Biochemist: The target is an RNA-binding protein from Lachnospiraceae, possibly just one domain of it.

Target sequence: MIDMRTGMLVKSKAGHDKDQIYLIWKEEGSYIYVVDGVHRMIDKPKKKRKIHVQPICRYYEISEADNVKIKKIIKDYVQERKTGHKEE

Starting binder: MSLEEFLEDLKDELDLPPPTIPILRRIAKKAARVMRRYQGGGPEPISRREADEELDPLRIELESELAGYGIPPNDAKQIILSFREFAREN

Here is the predicted structure of the unmutated complex.
Amino acid sequence: MIDMRTGMLVKSKAGHDKDQIYLIWKEEGSYIYVVDGVHRMIDKPKKKRKIHVQPICRYYEISEADNVKIKKIIKDYVQERKTGHKEE
Amino acid sequence: MSLEEFLEDLKDELDLPPPTIPILRRIAKKAARVMRRYQGGGPEPISRREADEELDPLRIELESELAGYGIPPNDAKQIILSFREFAREN
């Protein structure tokens, strides 16, 4: 089982936000709180059940990050996937 | 965590319409009964395979009930998985 922690990228598996990419802002038991720096900012993260996301084994230091940095991290990752620049 | 708290969290996470809560509650209770027998709750426990076989009709029932609200089958599948997990935790 991959351990889900702050700074990990995840992809939603369910709900209206299915396939959306987030960063884990906080972990709490069976739940995580996720942000994207656009619709789910650090002051109002989205609570999701861990089983409803797919971990992406990429970690970023975001404890001091603002929404601009969070948005850029996710935007760069999503753009890399769309253009085929997969640096895993 | 109570069943009602779990269902409210699920409704908020997945943006489910409030009228779906009674549907979720009914099926979650059925799933909990299956899971109690799998986890050895009672005189005749069942295997993981038998539990999955009993949960599959519940998934199909949930898919059917939620389809009328425009909720895709994948969400019903993910909801059933969370019912299994909740039952194990509580």

Structural biologist: All the complexes here are computer models, and the binding outcomes are predictions drawn from them.

Biochemist: The first trial puts tyrosine in place of Glu89, in binder helix 4. The glutamate hydrogen-bonds to target Ser30 and forms a salt bridge with Arg49.

Structural biologist: That is expected to hurt badly. Tyrosine makes no lasting contact, and binder Glu85 also loses its bridge to Arg49. A neutral ring probably cannot replace a carboxylate beside this arginine.

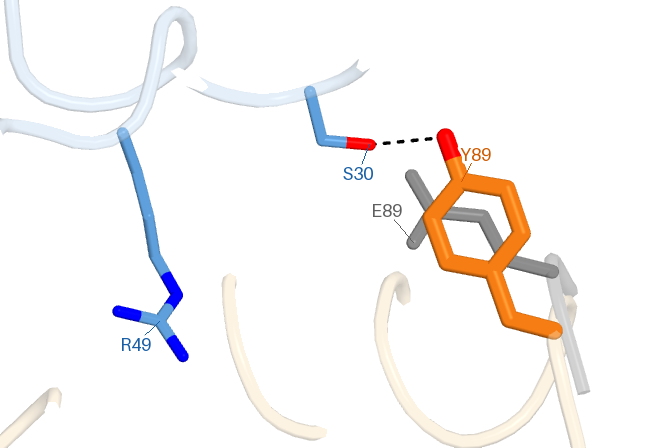
Tyrosine (orange) in place of binder Glu89 (gray), with target Ser30 and Arg49 (blue). Dashes in these pictures mark polar contacts in a single prediction; the description keeps to bonds found in a majority of the models.

Biochemist: What about tryptophan in place of Glu85? One turn earlier, it pairs with target Arg49 and lies against Ile51.

Structural biologist: It should hurt severely. No reliable bound arrangement emerges, perhaps because Arg49 loses a negative partner and faces a bulky ring.

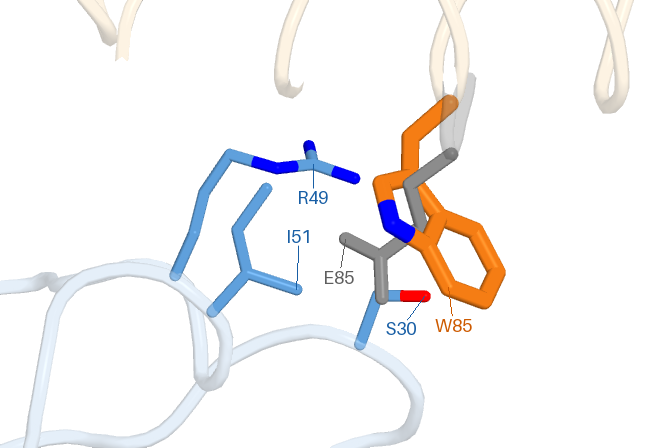
Tryptophan in place of Glu85, with target Ser30, Arg49 and Ile51.

Biochemist: And phenylalanine in place of Leu81, which just grazes target Ile51?

Structural biologist: Essentially no change is expected, so leucine stays. The ring does rest against Ile51, but that extra hydrophobic contact apparently adds little.

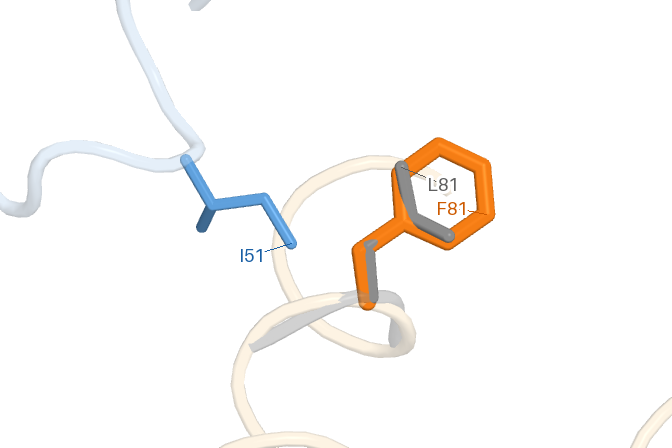
Phenylalanine in place of Leu81, with target Ile51.

Biochemist: Next come phenylalanine in place of Asp9, alanine in place of Glu13, and glutamine in place of Glu85. In helix 1, Asp9 bonds to target Tyr31 and pairs with Lys47. Glu13 pairs with Lys48 and hydrogen-bonds to His52 and the Arg49 backbone, while its own backbone bonds to Lys46. Glu85 bridges to Arg49.

Structural biologist: Together they are expected to hurt greatly, and the binder's placement becomes uncertain. Stripping acids from a basic surface is the likely cause, though the blame cannot be divided.

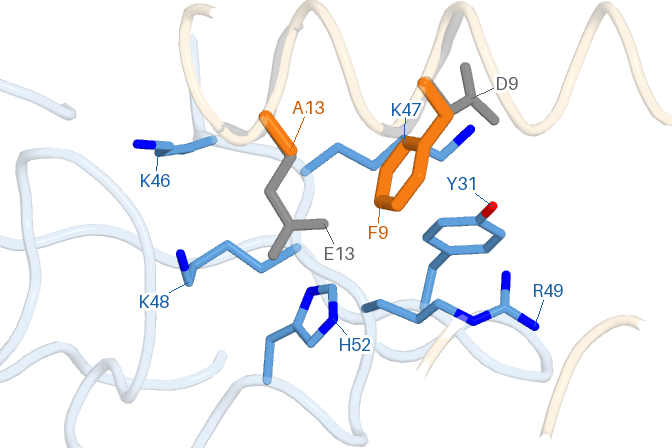
Alanine in place of Glu13 and phenylalanine in place of Asp9, overlaid on the parent's pose, with target Tyr31, Lys47, Lys48 and His52.

Biochemist: How does aspartate in place of Glu89 fare, at the contact with target Ser30 and Arg49?

Structural biologist: It is predicted to hurt a great deal. Aspartate holds neither partner, although binder Asp15 gains a bridge to target Lys46. The charge is unchanged, so glutamate's extra carbon probably supplies necessary reach.

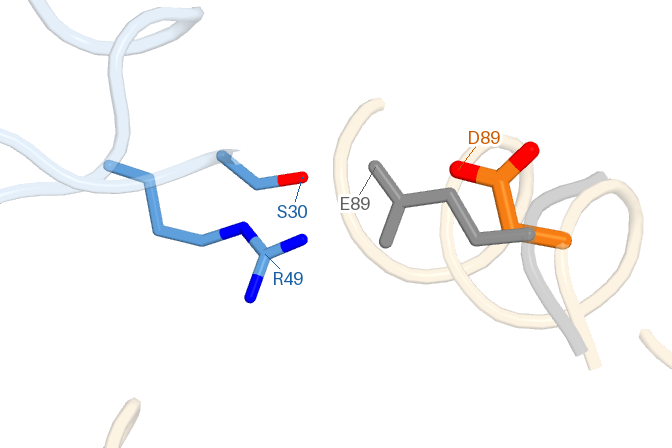
Aspartate in place of Glu89, with target Ser30 and Arg49.

Biochemist: Consider phenylalanine in place of Gln78, in helix 4. The glutamine lies against target Lys13 and Ala14, with a backbone hydrogen bond to His52.

Structural biologist: This is expected to help, and it becomes the parent. The ring keeps those contacts and also presses against His52, while binder Ser82 gains a hydrogen bond to that histidine. A flat, hydrophobic side chain probably fills this space better.

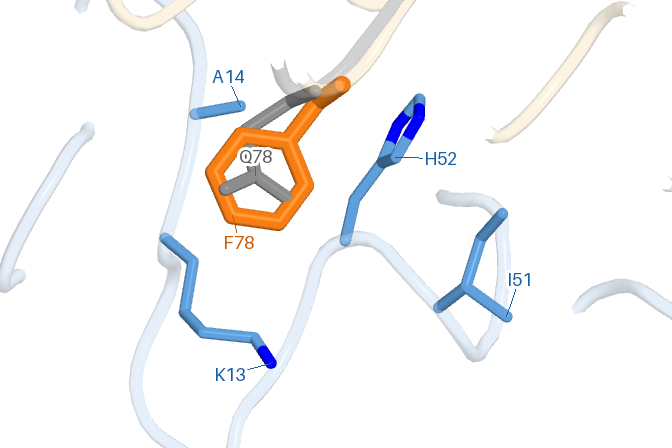
Phenylalanine in place of Gln78, with target Lys13, Ala14, Ile51 and His52.

Biochemist: Now take tryptophan in place of Asp9, asparagine in place of Asp75, and histidine in place of Ser82. The original residues contact target Tyr31 and Lys47, the Gly15 backbone, and His52, respectively.

Structural biologist: Expect the combination to hurt heavily. No convincing complex forms. Lost negative charge or added bulk could be responsible.

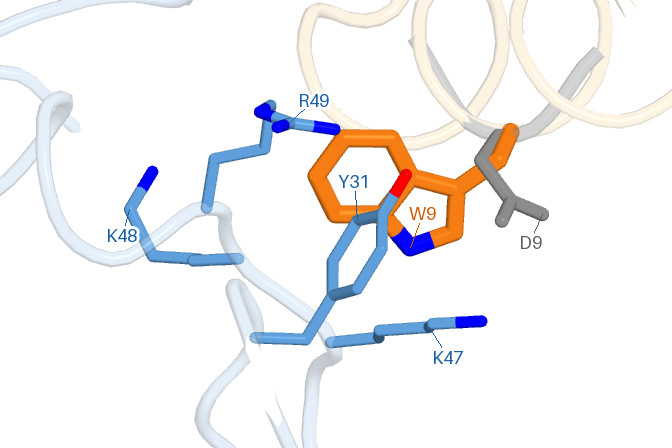
Tryptophan in place of Asp9, overlaid on the parent's pose, with target Tyr31 and Lys47.

Biochemist: What of proline in place of Gly68, in helix 3, with no regular target contact?

Structural biologist: Predicted binding is about the same, and glycine stays. Proline makes no contact either, and its rigidity seems tolerated here.

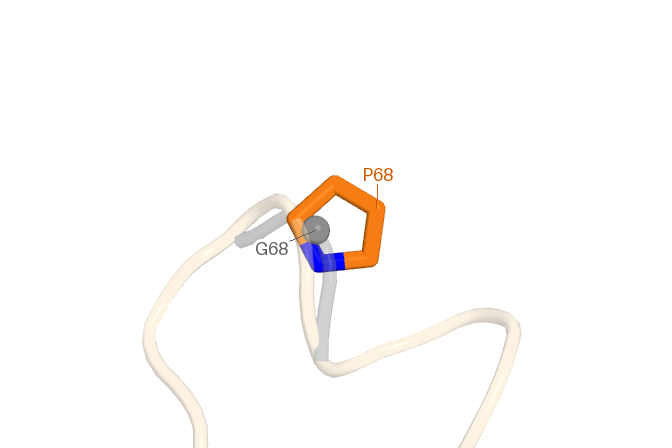
Proline in place of Gly68, with no target residue close enough to draw.

Biochemist: Then glutamine in place of Glu13, isoleucine in place of Leu14, and tyrosine in place of Phe78? Glu13 holds target Lys48 and its neighbors, Leu14 touches Ala14, and Phe78 meets Lys13, Ala14 and His52.

Structural biologist: These should hurt badly, leaving no dependable docking. Each looks conservative, but neutralizing Glu13 removes a salt bridge partner, making it a plausible suspect.

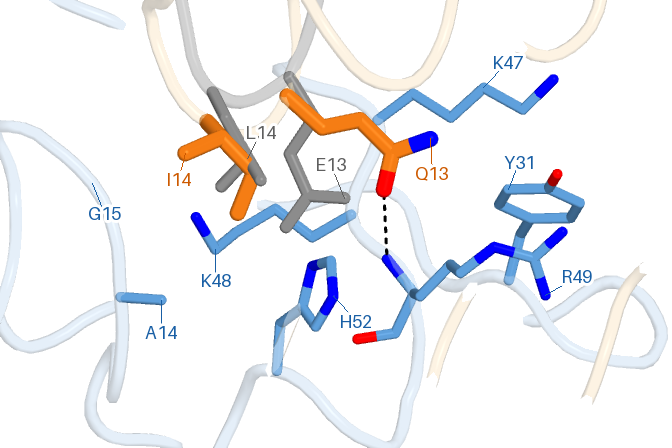
Glutamine in place of Glu13 and isoleucine in place of Leu14, with target Ala14, Lys48, Arg49 and His52.

Biochemist: Another trial has valine in place of Pro57 in helix 3, serine in place of Pro72 in a loop, and valine in place of Ile80 in helix 4. None consistently touches the target.

Structural biologist: The set is expected to help, and all three pass into the new parent. They still make no steady contact, and binder Phe78 loses its backbone bond to target His52, so contacts don't explain the gain. The binder's own fold may benefit.

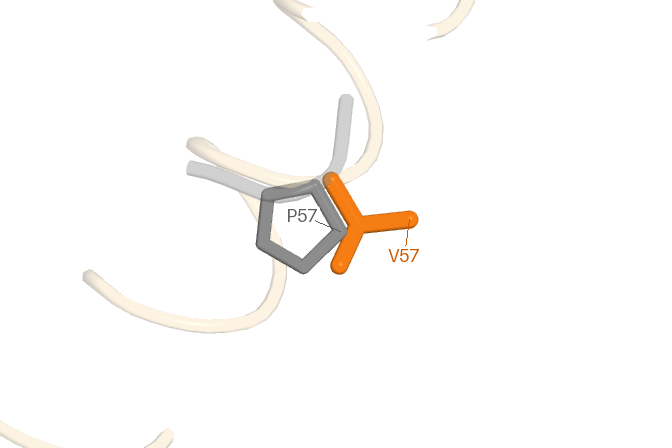
Valine in place of Pro57, with no target residue close enough to draw.

Biochemist: What about lysine in place of Asn74? In helix 4, it hydrogen-bonds to the backbone of target Lys13 and leans on Lys18.

Structural biologist: The prediction is that it hurts sharply. The hydrogen bond disappears, and the new positive charge sits near Lys18, which probably repels it.

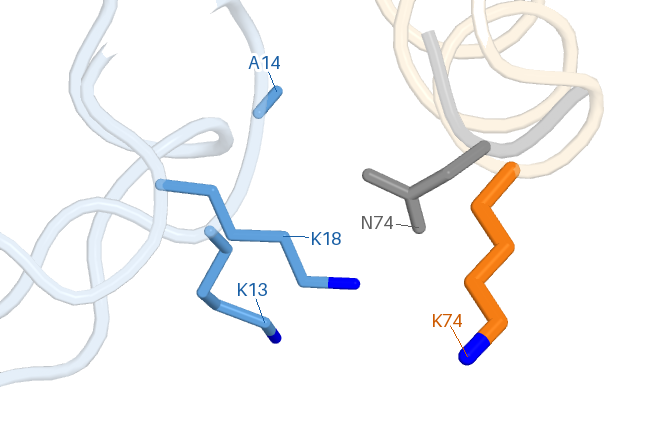
Lysine in place of Asn74, with target Lys13, Ala14 and Lys18.

Biochemist: Next are phenylalanine in place of Leu14, serine in place of Asn74, and phenylalanine in place of Leu81. The parent's residues touch target Ala14, Lys13 and Lys18, and marginally Ile51, respectively.

Structural biologist: That is expected to hurt, though less drastically. Phe14 extends to target Gly15 and His52, but Ser74 only brushes the lysines and Phe81 hardly reaches Ile51. Losing asparagine's hydrogen bond may outweigh the added packing.

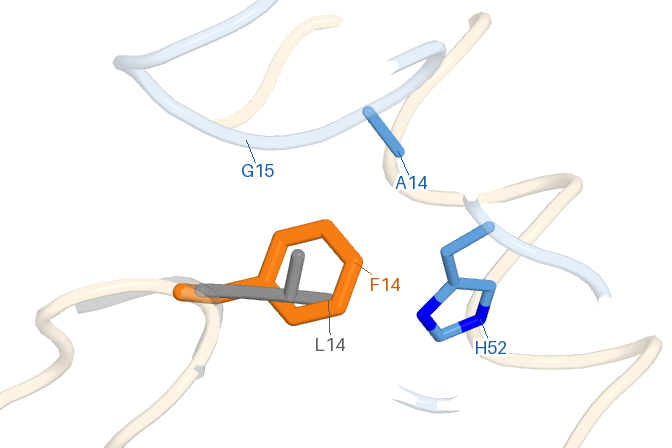
Phenylalanine in place of Leu14, with target Ala14, Gly15 and His52.

Biochemist: And leucine in place of Asp9, glutamine in place of Leu10, and lysine in place of Leu14? Asp9 meets target Tyr31 and Lys47, Leu10 skims His52, and Leu14 touches Ala14.

Structural biologist: They are predicted to hurt severely, with no trustworthy placement. Helix 1 becomes more positive and loses two leucines, which could disturb both charge pairing and packing.

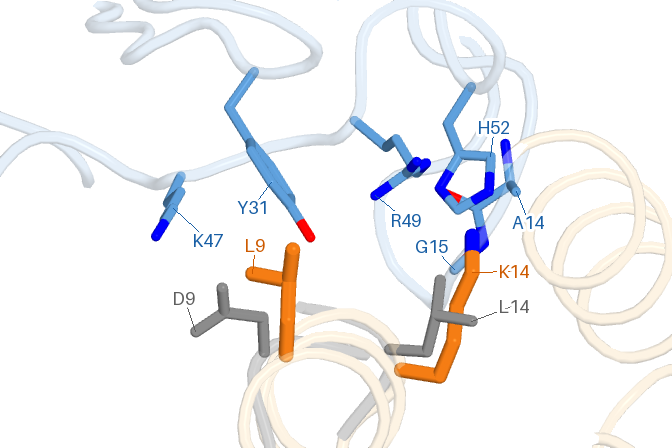
Leucine in place of Asp9 and lysine in place of Leu14, overlaid on the parent's pose, with target Ala14, Tyr31 and Lys47.

Biochemist: Take aspartate in place of Glu13, phenylalanine in place of Leu14, and aspartate in place of Glu44. Glu13 holds target Lys48 and His52, Leu14 touches Ala14, and Glu44, in a loop, has no steady partner.

Structural biologist: Expect this to hurt greatly. Asp13 keeps the polar bonds but no longer packs against His52. Phe14 adds contacts with target Gly15, His16 and His52, while Asp44 makes none. With so much retained, the contacts hardly explain so large a setback.

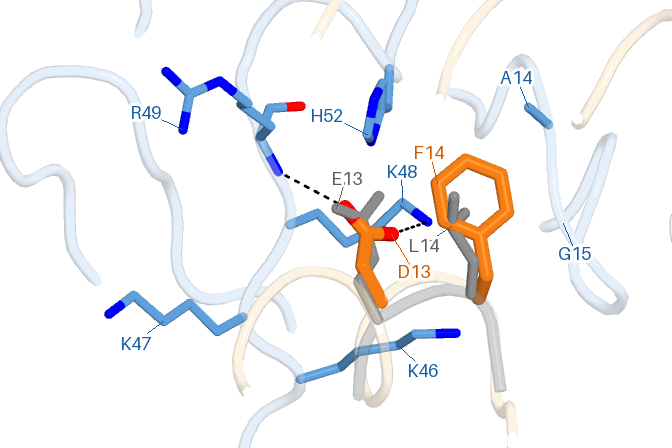
Aspartate in place of Glu13 and phenylalanine in place of Leu14, with target Ala14, Gly15, Lys48 and His52.

Biochemist: How about threonine in place of Glu13, glutamine in place of Asn74, and tyrosine in place of Glu85? Their partners include target Lys48, Lys13 and Arg49, respectively.

Structural biologist: Those should hurt heavily. The model finds no secure fit, plausibly because acids vanish from both binding helices.

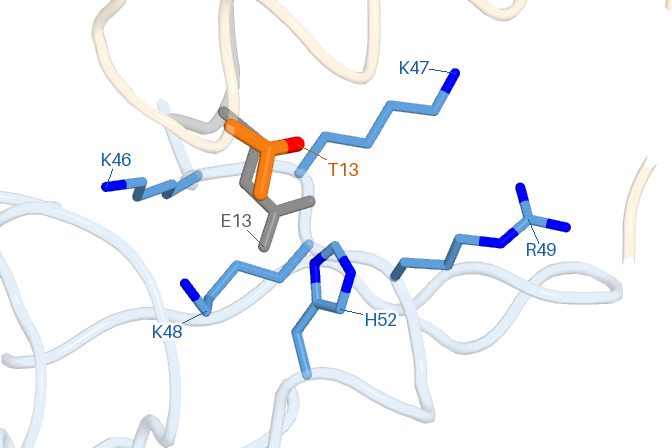
Threonine in place of Glu13, overlaid on the parent's pose, with target Lys48, Arg49 and His52.

Biochemist: What does glutamine in place of Glu85 do alone, where glutamate meets target Arg49 and Ile51?

Structural biologist: It is expected to hurt badly. Glutamine still touches Ile51 and hydrogen-bonds to Arg49, but cannot form a salt bridge. Since the shapes are so similar, the charge itself appears to matter.

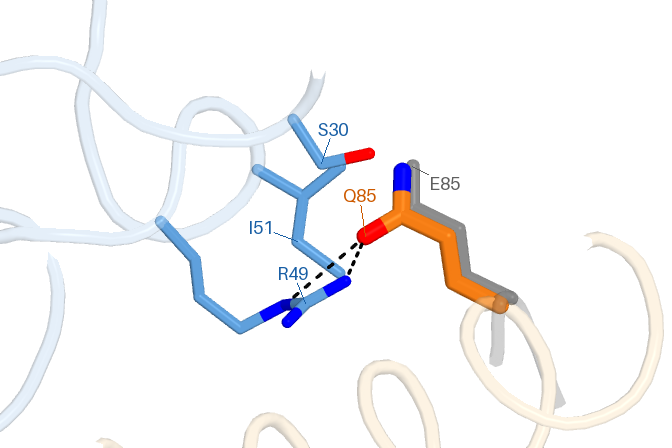
Glutamine in place of Glu85, with target Ser30, Arg49 and Ile51.

Biochemist: Now glutamate in place of Asp75, tyrosine in place of Phe78, and phenylalanine in place of Glu89. Asp75 bonds to the target's Gly15 backbone, Phe78 meets Lys13, Ala14 and His52, and Glu89 holds Ser30 and Arg49.

Structural biologist: The trio is predicted to hurt greatly, and the binding mode is unresolved. Given the single mutations at Glu89, losing that residue might suffice.

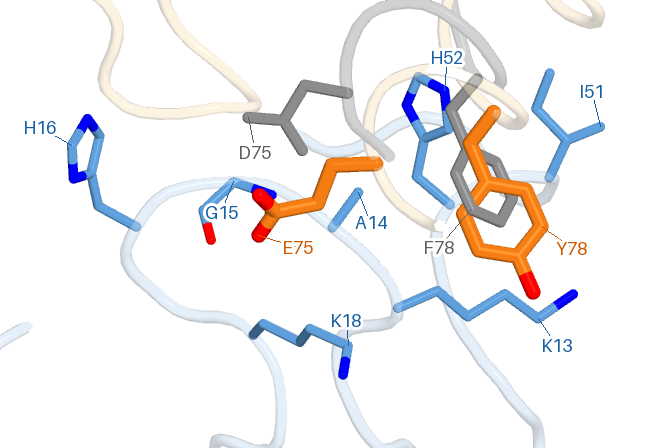
Tyrosine in place of Phe78 and glutamate in place of Asp75, with target Lys13, Ala14, Gly15 and His52.

Biochemist: And methionine in place of Phe6, aspartate in place of Glu13, and asparagine in place of Asp15? Phe6 rests on target Arg49, Glu13 holds Lys48 and His52, and Asp15, in a loop, touches His16.

Structural biologist: These too should hurt severely, yielding no credible complex. Shortening Glu13 may contribute, but so may losing the ring or the loop's charge.

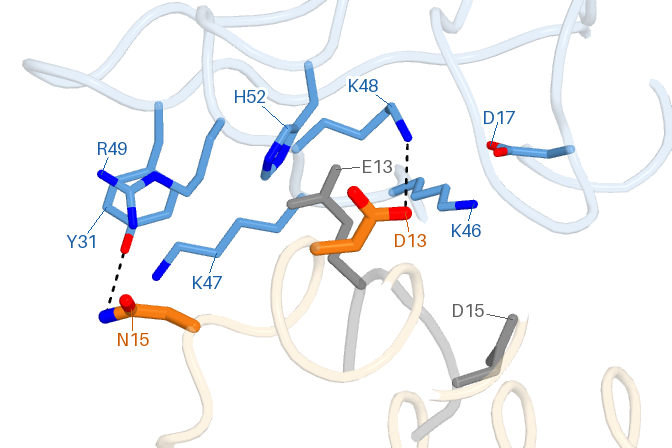
Aspartate in place of Glu13 and asparagine in place of Asp15, with target Asp17, Lys46, Lys48 and His52.

Biochemist: What about alanine in place of Glu13 by itself, at the contacts with target Lys46, Lys48, Arg49 and His52?

Structural biologist: It is expected to hurt badly, and the binder has no well-defined position. A methyl group cannot supply the salt bridge or side-chain hydrogen bonds, which suggests Glu13 is an anchor.

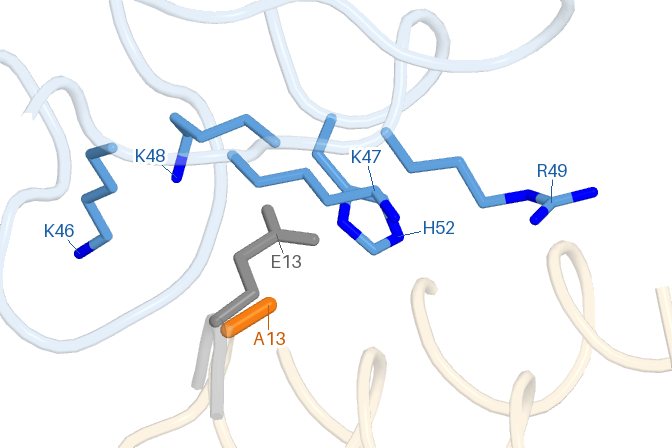
Alanine in place of Glu13, overlaid on the parent's pose, with target Lys46, Lys48, Arg49 and His52.

Biochemist: Which design comes out best?

Structural biologist: The one with phenylalanine in place of Gln78, valine in place of Pro57, serine in place of Pro72, and valine in place of Ile80. Its interface is modeled confidently, and it is predicted to bind far better than the start.

Final binder: MSLEEFLEDLKDELDLPPPTIPILRRIAKKAARVMRRYQGGGPEPISRREADEELDVLRIELESELAGYGISPNDAKFIVLSFREFAREN

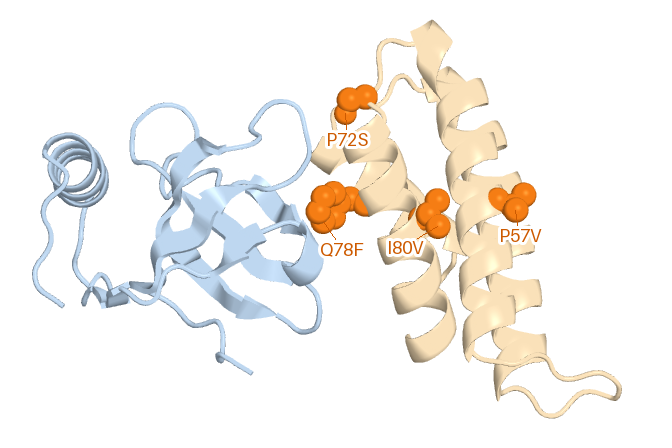
The final complex, with the target pale blue, the binder pale orange, and side chains that differ from the start as orange spheres.

Biochemist: So what does this target want from a binder?

Structural biologist: The predictions favor acids of the right length on helices 1 and 4, facing the target's basic stretch: binder Glu13 against Lys48 and His52, and Glu85 and Glu89 against Arg49. They also favor phenylalanine at binder position 78, against target Lys13, Ala14 and His52, and asparagine at 74, bonded to the Lys13 backbone. Binder Phe6, Asp9, Leu14, Asp75 and Ser82 make supporting contacts, though none is mutated alone.

The predictions argue against neutralizing those glutamates, shortening Glu89, or placing a positive charge near target Lys18. Extra bulk at binder position 81 brings no expected gain, while mutations away from the interface can help for reasons the contacts don't show.